# Designing a minibinder against a DUF4625 protein

The target was a DUF4625 domain-containing protein from Bacteroidota, possibly represented here by a single domain.

Target sequence: MKNIVWLLVMVIGTLSSCSKMNDTQKPYLNDGDLYYAGAPYNVVVISKVNSVDIQFKKTADPNILKYVIYWNNRANSQDVTPSEDAIEKVTIPNLAKGNYSFELIAVDKSGNKSKVVYAAGIVN

Starting minibinder, 88 residues: DLEIKIKKVEVESEVDEDGKVSTYDVTVEDEDGNEYDFDVEVERSDDEVSRNFIFGSDDDDGLLVLVDPDKGEYTFFQNGKEIFKYKQ

A model of the two together, with the target as the first chain:
Amino acid sequence: MKNIVWLLVMVIGTLSSCSKMNDTQKPYLNDGDLYYAGAPYNVVVISKVNSVDIQFKKTADPNILKYVIYWNNRANSQDVTPSEDAIEKVTIPNLAKGNYSFELIAVDKSGNKSKVVYAAGIVN
Amino acid sequence: DLEIKIKKVEVESEVDEDGKVSTYDVTVEDEDGNEYDFDVEVERSDDEVSRNFIFGSDDDDGLLVLVDPDKGEYTFFQNGKEIFKYKQ
């Protein structure tokens, strides 16, 4: 009985702490469970005719290899090689007029991915 | 996939010293009575052909609102998928 209660408490705790409670990236842990790269933040989408510009701040994580921006339910993507600037600005070209959602991730040199950062914009 | 069922949308705006909207305060209620609040700050470009369309997210629910001020239109996404559209 005590072991069952302990297991239930552990499961509840892990769901609360891993998925939502901190709203933060987990630290790098060498146990292979939750190892996230540093996610981009402060995302801005600037609407243009047949394109958007996307700006975002990079984390201080020195191991980031690239960022990937997805749209159209991940049917399309564009890689972003980090510059030395703290803010990246990239253009997504050749977009039809309409509303778009974007998914941004960082990928580190070990292949770890950040949490998905969602953004949206309108293409004129 | 547990889609949030939006029941009610309320929108208020704040203006800056020039009388231009600076923030959209968007409140959403789902069918279960949960509330989601968005504080959507307007970002404007100096470029005449560029427009800042604004979005906000609330917590880790993957919920996002896209504001089209010209149309008075508010598009809601959950985990990148459009789930609801509200027009004032």

The site was mostly strand surface, spanning target residues Asn42 to Ser47, Asn99 to Ser101 and Tyr118 to Ile122. Strands 4, 5 and 6 of the binder lay against it.

All structures and binding effects below were computed, and none should be taken as a laboratory measurement. Each candidate was made from, and compared with, the working design, meaning the best one so far. Residues belong to the binder unless marked as the target's.

## Candidate 1

With Phe55Asp + Leu64Phe + Leu66Ile, predicted affinity fell. Phe55, on strand 4, had rested on target Val43, Ala119 and Ala120, a nonpolar patch poorly suited to a charge, and aspartate made no lasting contact. On strand 5, Phe64 kept target Tyr118 and Ala119 but lost Ala120, while Ile66 kept leucine's partners. The binder shifted and gained contacts around target Val45 to Ser47, which apparently did not repay the lost packing.

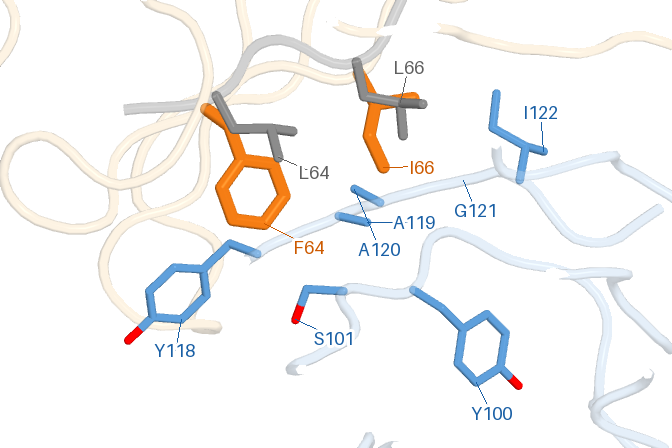
Leu66Ile and Leu64Phe near target Tyr118 to Ile122, with old side chains gray, new ones orange and target residues blue. Each close-up shows one of several predicted models, with close polar atoms joined by dashes; the text follows the consensus of the predictions, so the two can differ.

## Candidate 2

Arg51Asn + Asp68Ile was predicted to bind more weakly. Arg51, on strand 4, had formed a backbone hydrogen bond with target Ser47, which disappeared as the pose shifted. On strand 5, Ile68 touched target Ile122 just as aspartate had, so the more hydrophobic side chain found no new partner.

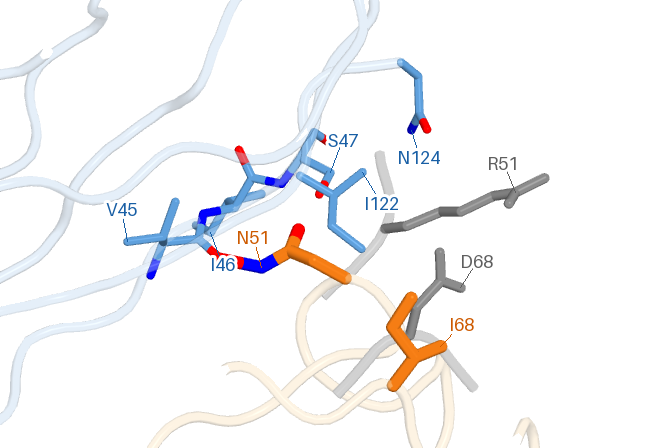
Arg51Asn and Asp68Ile with target Val45 to Ser47, Ile122 and Asn124.

## Candidate 3

Glu43Asp + Phe53Lys + Asp60Glu left predicted affinity about the same, and the working design stayed. Positions 43 (strand 3) and 60 (a loop) had no steady partners before or after. On strand 4, Phe53 had packed against target Ser47 and Ile122, whereas lysine met target Met10 in a shifted pose. Gly80 lost its hydrogen bond to target Ser101, and Arg51 reached target Ile46. The ring at 53 thus seemed dispensable.

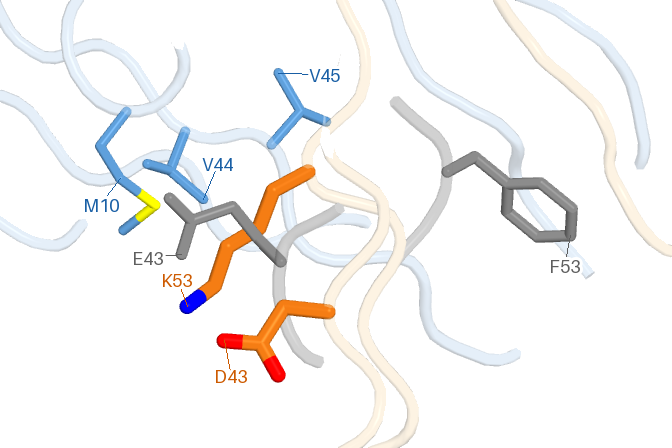
Phe53Lys and Glu43Asp with target Met10, Val44 and Val45, the old binder overlaid on the new pose.

## Candidate 4

Phe77Leu alone made the binder far less likely to bind, by the model. The strand 6 phenylalanine had covered target Tyr100, Ser101 and Ala120. Leucine kept only Ala120, and the binder adopted a different pose. A short, forked side chain probably lacked the reach needed here.

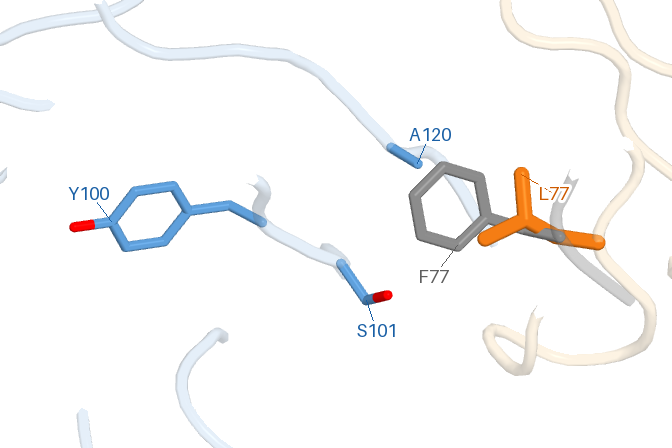
Phe77Leu with target Tyr100, Ser101 and Ala120.

## Candidate 5

Arg51Ile + Phe77Thr + Gly80Leu underperformed severely in silico. No reliable pose emerged, so new contacts could not be read. All three positions had engaged the target, including loop residue Gly80 through its backbone bond to target Ser101. Threonine has even less reach than leucine, and replacing glycine can strain a turn, but neither effect was isolated.

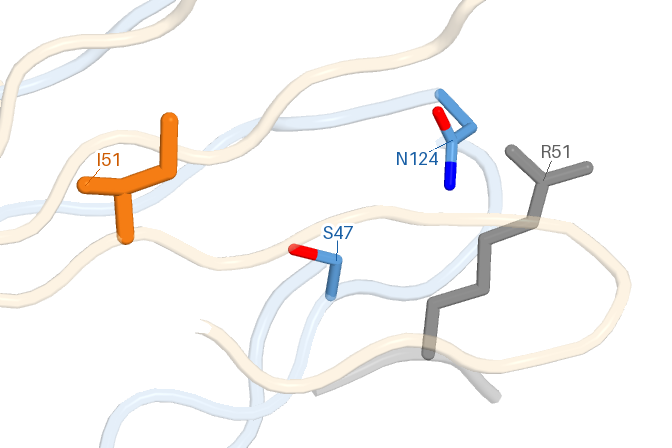
Arg51Ile near target Ser47 and Asn124, the variant overlaid on the earlier design's pose.

## Candidate 6

Predicted affinity was lower for Asp60Gly + Leu66Ala + Asn79Phe. Leu66 had spanned target Asn99, Ala120, Gly121 and Ile122, while alanine held none of them and the pose changed. In the loops, position 60 stayed free, and Phe79 lost asparagine's faint contact with target Glu103 and Tyr118. Removing leucine's bulk was the likeliest cause, since target glycine and alanine leave space for a partner to fill.

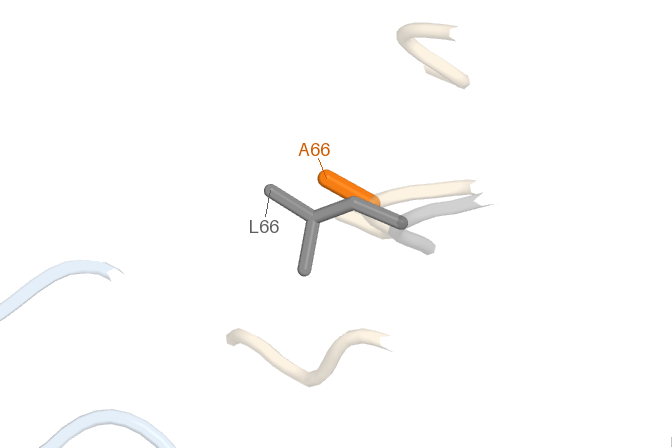
Leu66Ala, the old binder overlaid on the new pose, with no target residue close enough to draw.

## Candidate 7

Asp61Tyr made no appreciable difference to predicted affinity and was not kept. Neither side chain at this loop position made steady contact with the target, so the added ring apparently had nothing to bury itself against.

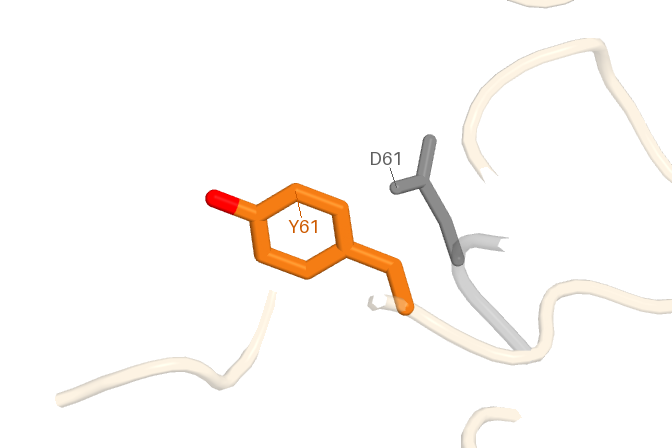
Asp61Tyr, the old binder overlaid on the new pose, with no target residue in range.

## Candidate 8

For Asp60Trp + Leu66Ile + Asp68Asn, predicted affinity fell sharply, and the model could not place the binder with confidence. Position 60 had been free, but Leu66 and Asp68 had both rested on target Ile122. Isoleucine branches closer to the backbone than leucine, and asparagine removes aspartate's charge. Either modest change might have disturbed that patch.

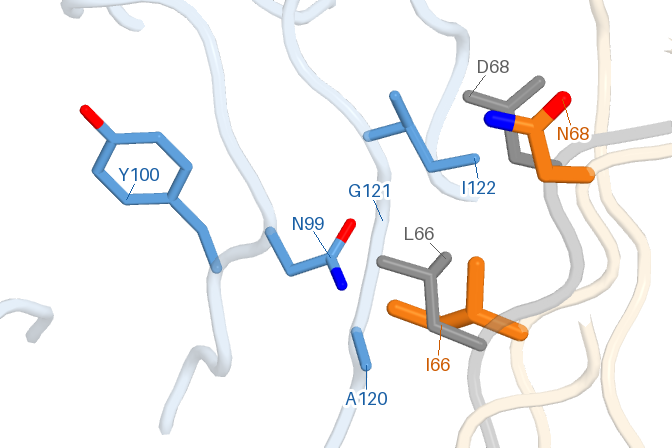
Leu66Ile and Asp68Asn with target Asn99, Tyr100 and Ala120 to Ile122.

## Candidate 9

Arg51Tyr + Asp59Lys + Asp60Phe performed on a par with the working design in silico and was set aside. Tyr51 only grazed target Val44 and Val45, without the backbone bond to target Ser47. Loop positions 59 and 60 remained unengaged, and the shift pulled Phe55 off target Ala119 and Ala120. The contacts did not explain why these losses were tolerated.

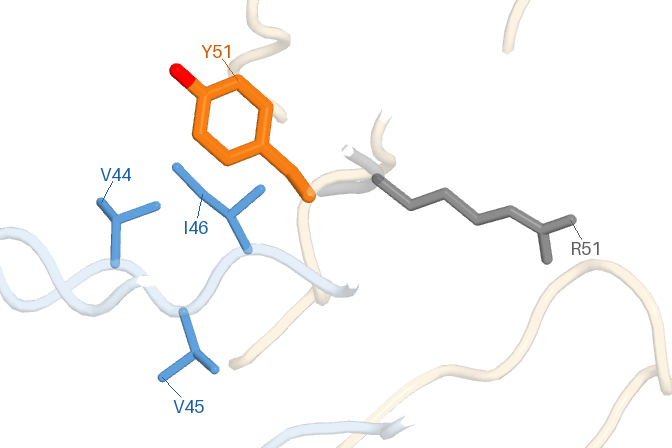
Arg51Tyr with target Val44 to Ile46, the old binder overlaid on the new pose.

## Candidate 10

Asp39Glu + Gly62Asn was predicted to bind more tightly and became the working design. Position 39, on strand 3, had no steady contact in either form. Loop residue Gly62 had none either, but asparagine packed against target Tyr118 in a shifted pose. An amide can lie against a tyrosine ring or hydrogen-bond to its hydroxyl, making this a plausible, though not isolated, source of the gain.

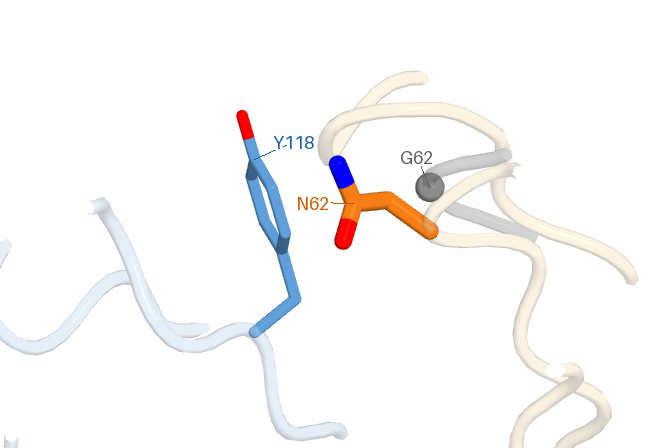
Gly62Asn beside target Tyr118.

## Candidate 11

Ser13Lys raised predicted affinity again and was carried forward. The pose shifted, yet neither serine nor lysine at this strand 1 position steadily touched the target. The contacts offered no explanation for the gain.

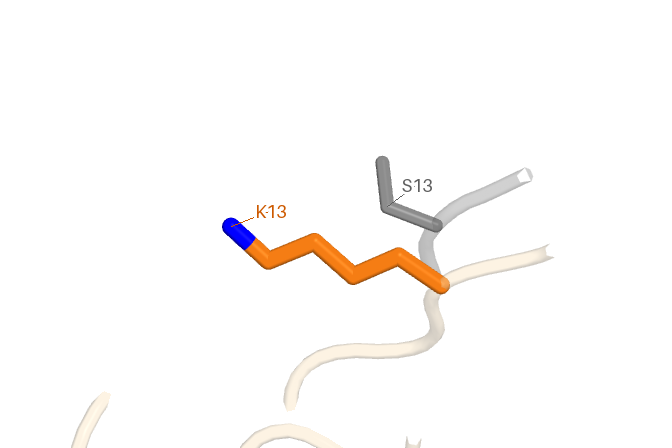
Ser13Lys, with no target residue close enough to draw.

## Candidate 12

Glu48Tyr + Asn62Phe underperformed in silico. In the working design, Glu48 on strand 4 now packed against target Ile46, and Asn62 against target Tyr118. The pose shifted and neither ring kept those contacts, suggesting that these spots suited smaller polar side chains better than bulky aromatics.

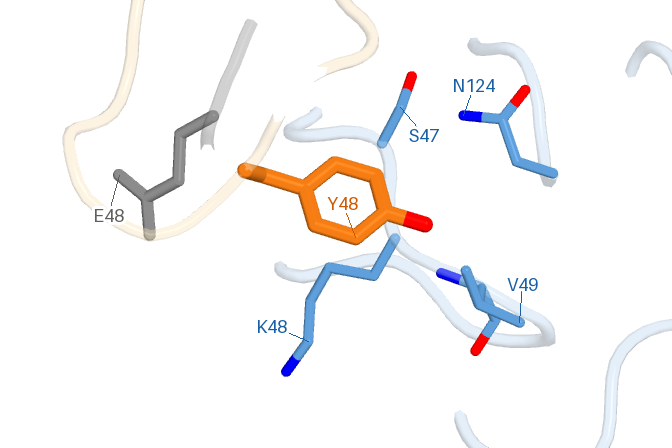
Glu48Tyr with target Ser47 to Val49 and Asn124, the old binder overlaid on the new pose.

## Candidate 13

By the model, Glu48Ser + Leu66Phe + Thr75Lys was much less likely to bind. No dependable pose was found. Serine may have been too short for target Ile46, and phenylalanine too large for leucine's place over target Ala120 and Gly121. Thr75, on strand 6, had by then only brushed target Asn99.

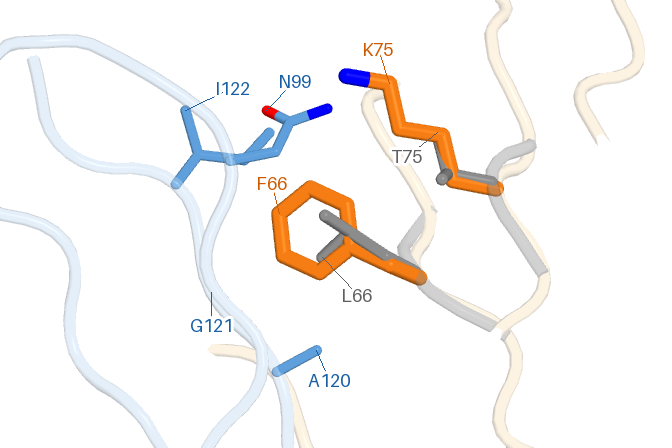
Leu66Phe and Thr75Lys with target Asn99 and Ala120 to Ile122, the variant overlaid on the earlier design's pose.

## Candidate 14

Glu48Asp + Ser50Gly + Asn52Phe, all on strand 4, lowered predicted affinity. Glu48 and Ser50 had both packed on target Ile46, and their shorter replacements lost it. Position 52 moved from target Val44 to target Ile122 as the pose shifted. Arg51 picked up target Val44 and Ile46, and Phe53 also reached Val44, apparently without compensating. Glycine may also have loosened the strand.

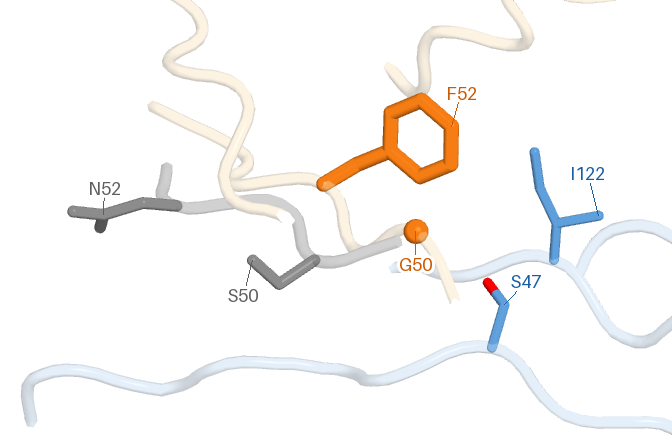
Asn52Phe and Ser50Gly with target Ser47 and Ile122, the old binder overlaid on the new pose.

## Candidate 15

Ser50Arg + Asp68Leu was predicted to bind far more weakly. Arginine lost serine's contact with target Ile46. Leu68 still touched target Ile122, but neighboring Leu66 no longer did. The shifted pose gave Phe53, Phe55 and Phe77 extra packing, so added hydrophobic contact was evidently no guarantee of a better prediction.

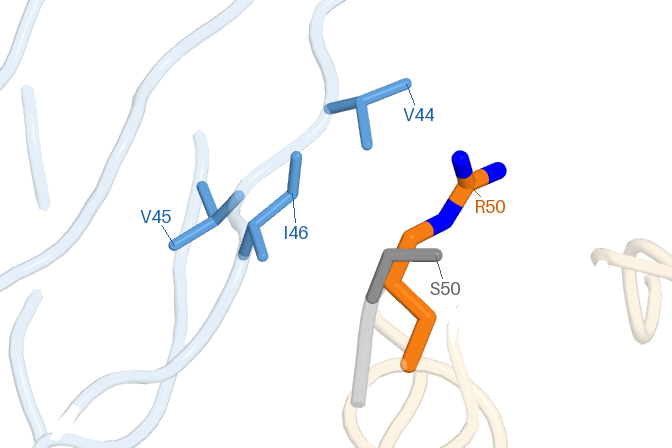
Ser50Arg with target Val44 to Ile46.

## Candidate 16

Asn52Glu + Phe53Thr + Phe77Met outperformed the working design in silico and replaced it. Glu52 kept target Val44 and added target Asn42, plausibly through its greater length. Phe53 had by then lain on target Ala119 and Ala120, whereas threonine just grazed target Val43. Met77 preserved the contact with target Ser101, perhaps because its unbranched chain reached where leucine had not. No single substitution could be credited.

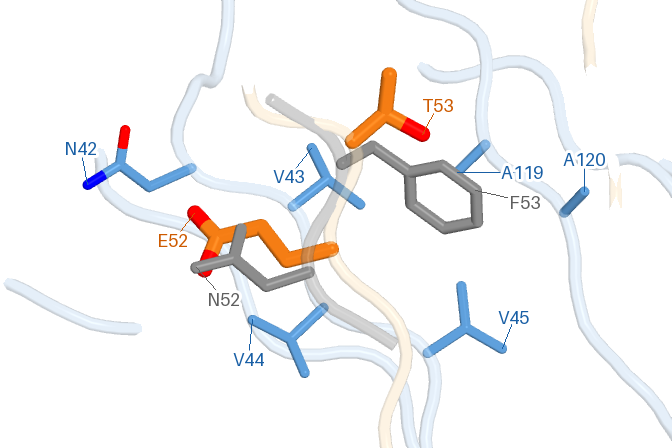
Phe53Thr and Asn52Glu with target Asn42 to Val45, Ala119 and Ala120.

## Candidate 17

Predicted affinity was far lower with Arg51Pro + Thr53Val + Leu66Arg, and the binder's placement became uncertain. Arg51 had been bonding to the backbone of target Val45, hydrogen-bonding to target Ser47 and packing on target Ile122. Proline lacks the amide hydrogen used in strand pairing, and Arg66 would bring a charge into a largely nonpolar patch. Both were likelier causes than the mild change at the barely engaged position 53.

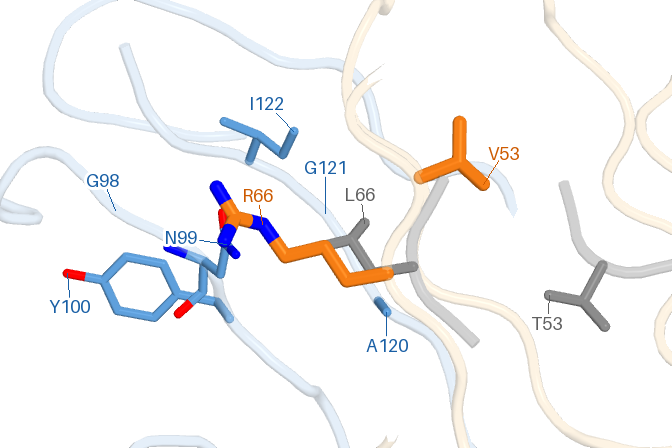
Leu66Arg and Thr53Val with target Gly98 to Tyr100 and Ala120 to Ile122, the variant overlaid on the earlier design's pose.

## Candidate 18

Glu48Ile + Val49Asn + Glu52Asp was less likely to bind, by the model. Along strand 4, Ile48 lost target Ile46, and Asn49 lost valine's backbone bond to target Ser47. Asp52 gave up target Asn42 and only skimmed target Val44 to Ile46. Shorter reach and asparagine's weaker preference for strands could both have contributed.

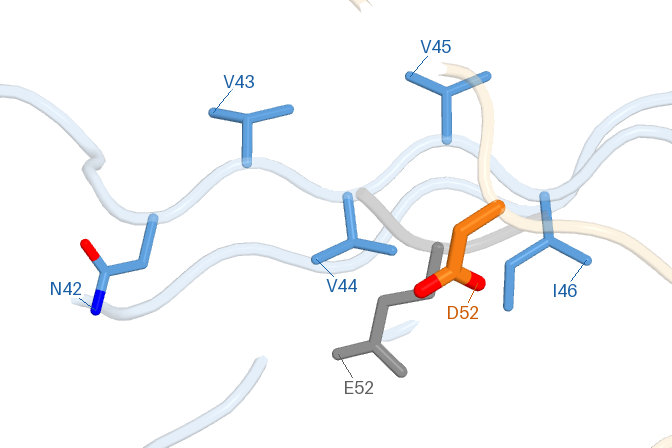
Glu52Asp with target Asn42 to Ile46.

## Candidate 19

With Asp68Thr alone, predicted affinity fell steeply. Aspartate had packed against target Ile122, while threonine scarcely reached it. The binder shifted, bringing Asp61 against target Tyr118. Aspartate's shape or charge may have helped set the pose, though the contacts did not show how.

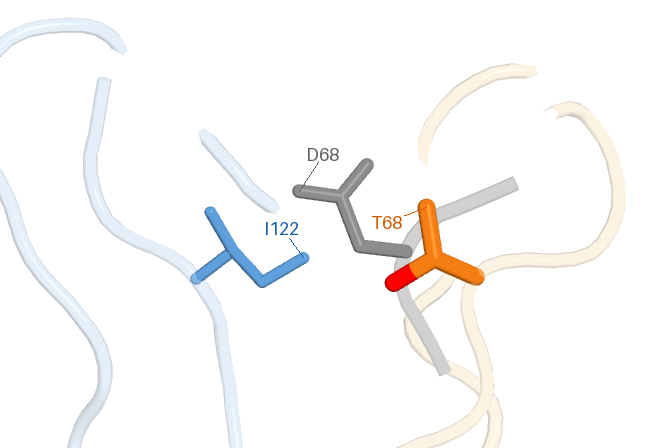
Asp68Thr beside target Ile122.

## The final design

Candidate 16 was the best overall, with a confidently modelled interface and far higher predicted affinity than the start. It carried Ser13Lys + Asp39Glu + Asn52Glu + Phe53Thr + Gly62Asn + Phe77Met.

Final sequence: DLEIKIKKVEVEKEVDEDGKVSTYDVTVEDEDGNEYDFEVEVERSDDEVSRETIFGSDDDDNLLVLVDPDKGEYTFMQNGKEIFKYKQ

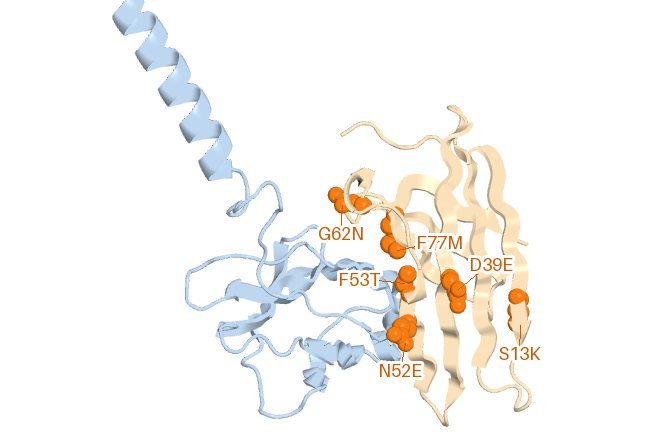
The final complex, with the target pale blue, the binder pale orange and side chains that differ from the start as orange spheres.

## What the target wants from a binder

The predictions favored pairing binder strand 4 with the target's edge, through backbone bonds from Val49 to target Ser47 and from Arg51 to target Val45. On either side, they favored long glutamates, with Glu48 on target Ile46 and Glu52 on target Asn42 and Val44.

Over target Tyr118 to Ile122, they favored leucines at 64 and 66, flanked by Asn62, which hydrogen-bonded to target Tyr118, and Asp68. Every candidate altering 48, 66 or 68 underperformed, although only 68 was tested alone. Position 77 seemed to need the reach of methionine or phenylalanine to meet target Ser101. Lys13 was favored without any direct contact, while position 53 needed no ring.

The predictions argued against replacing Asp68, even with a hydrophobic residue, and against leucine at 77. Less directly, they discouraged proline or glycine in the pairing strand, aromatics at 48 and 62, and a change of size, branching or charge at 66.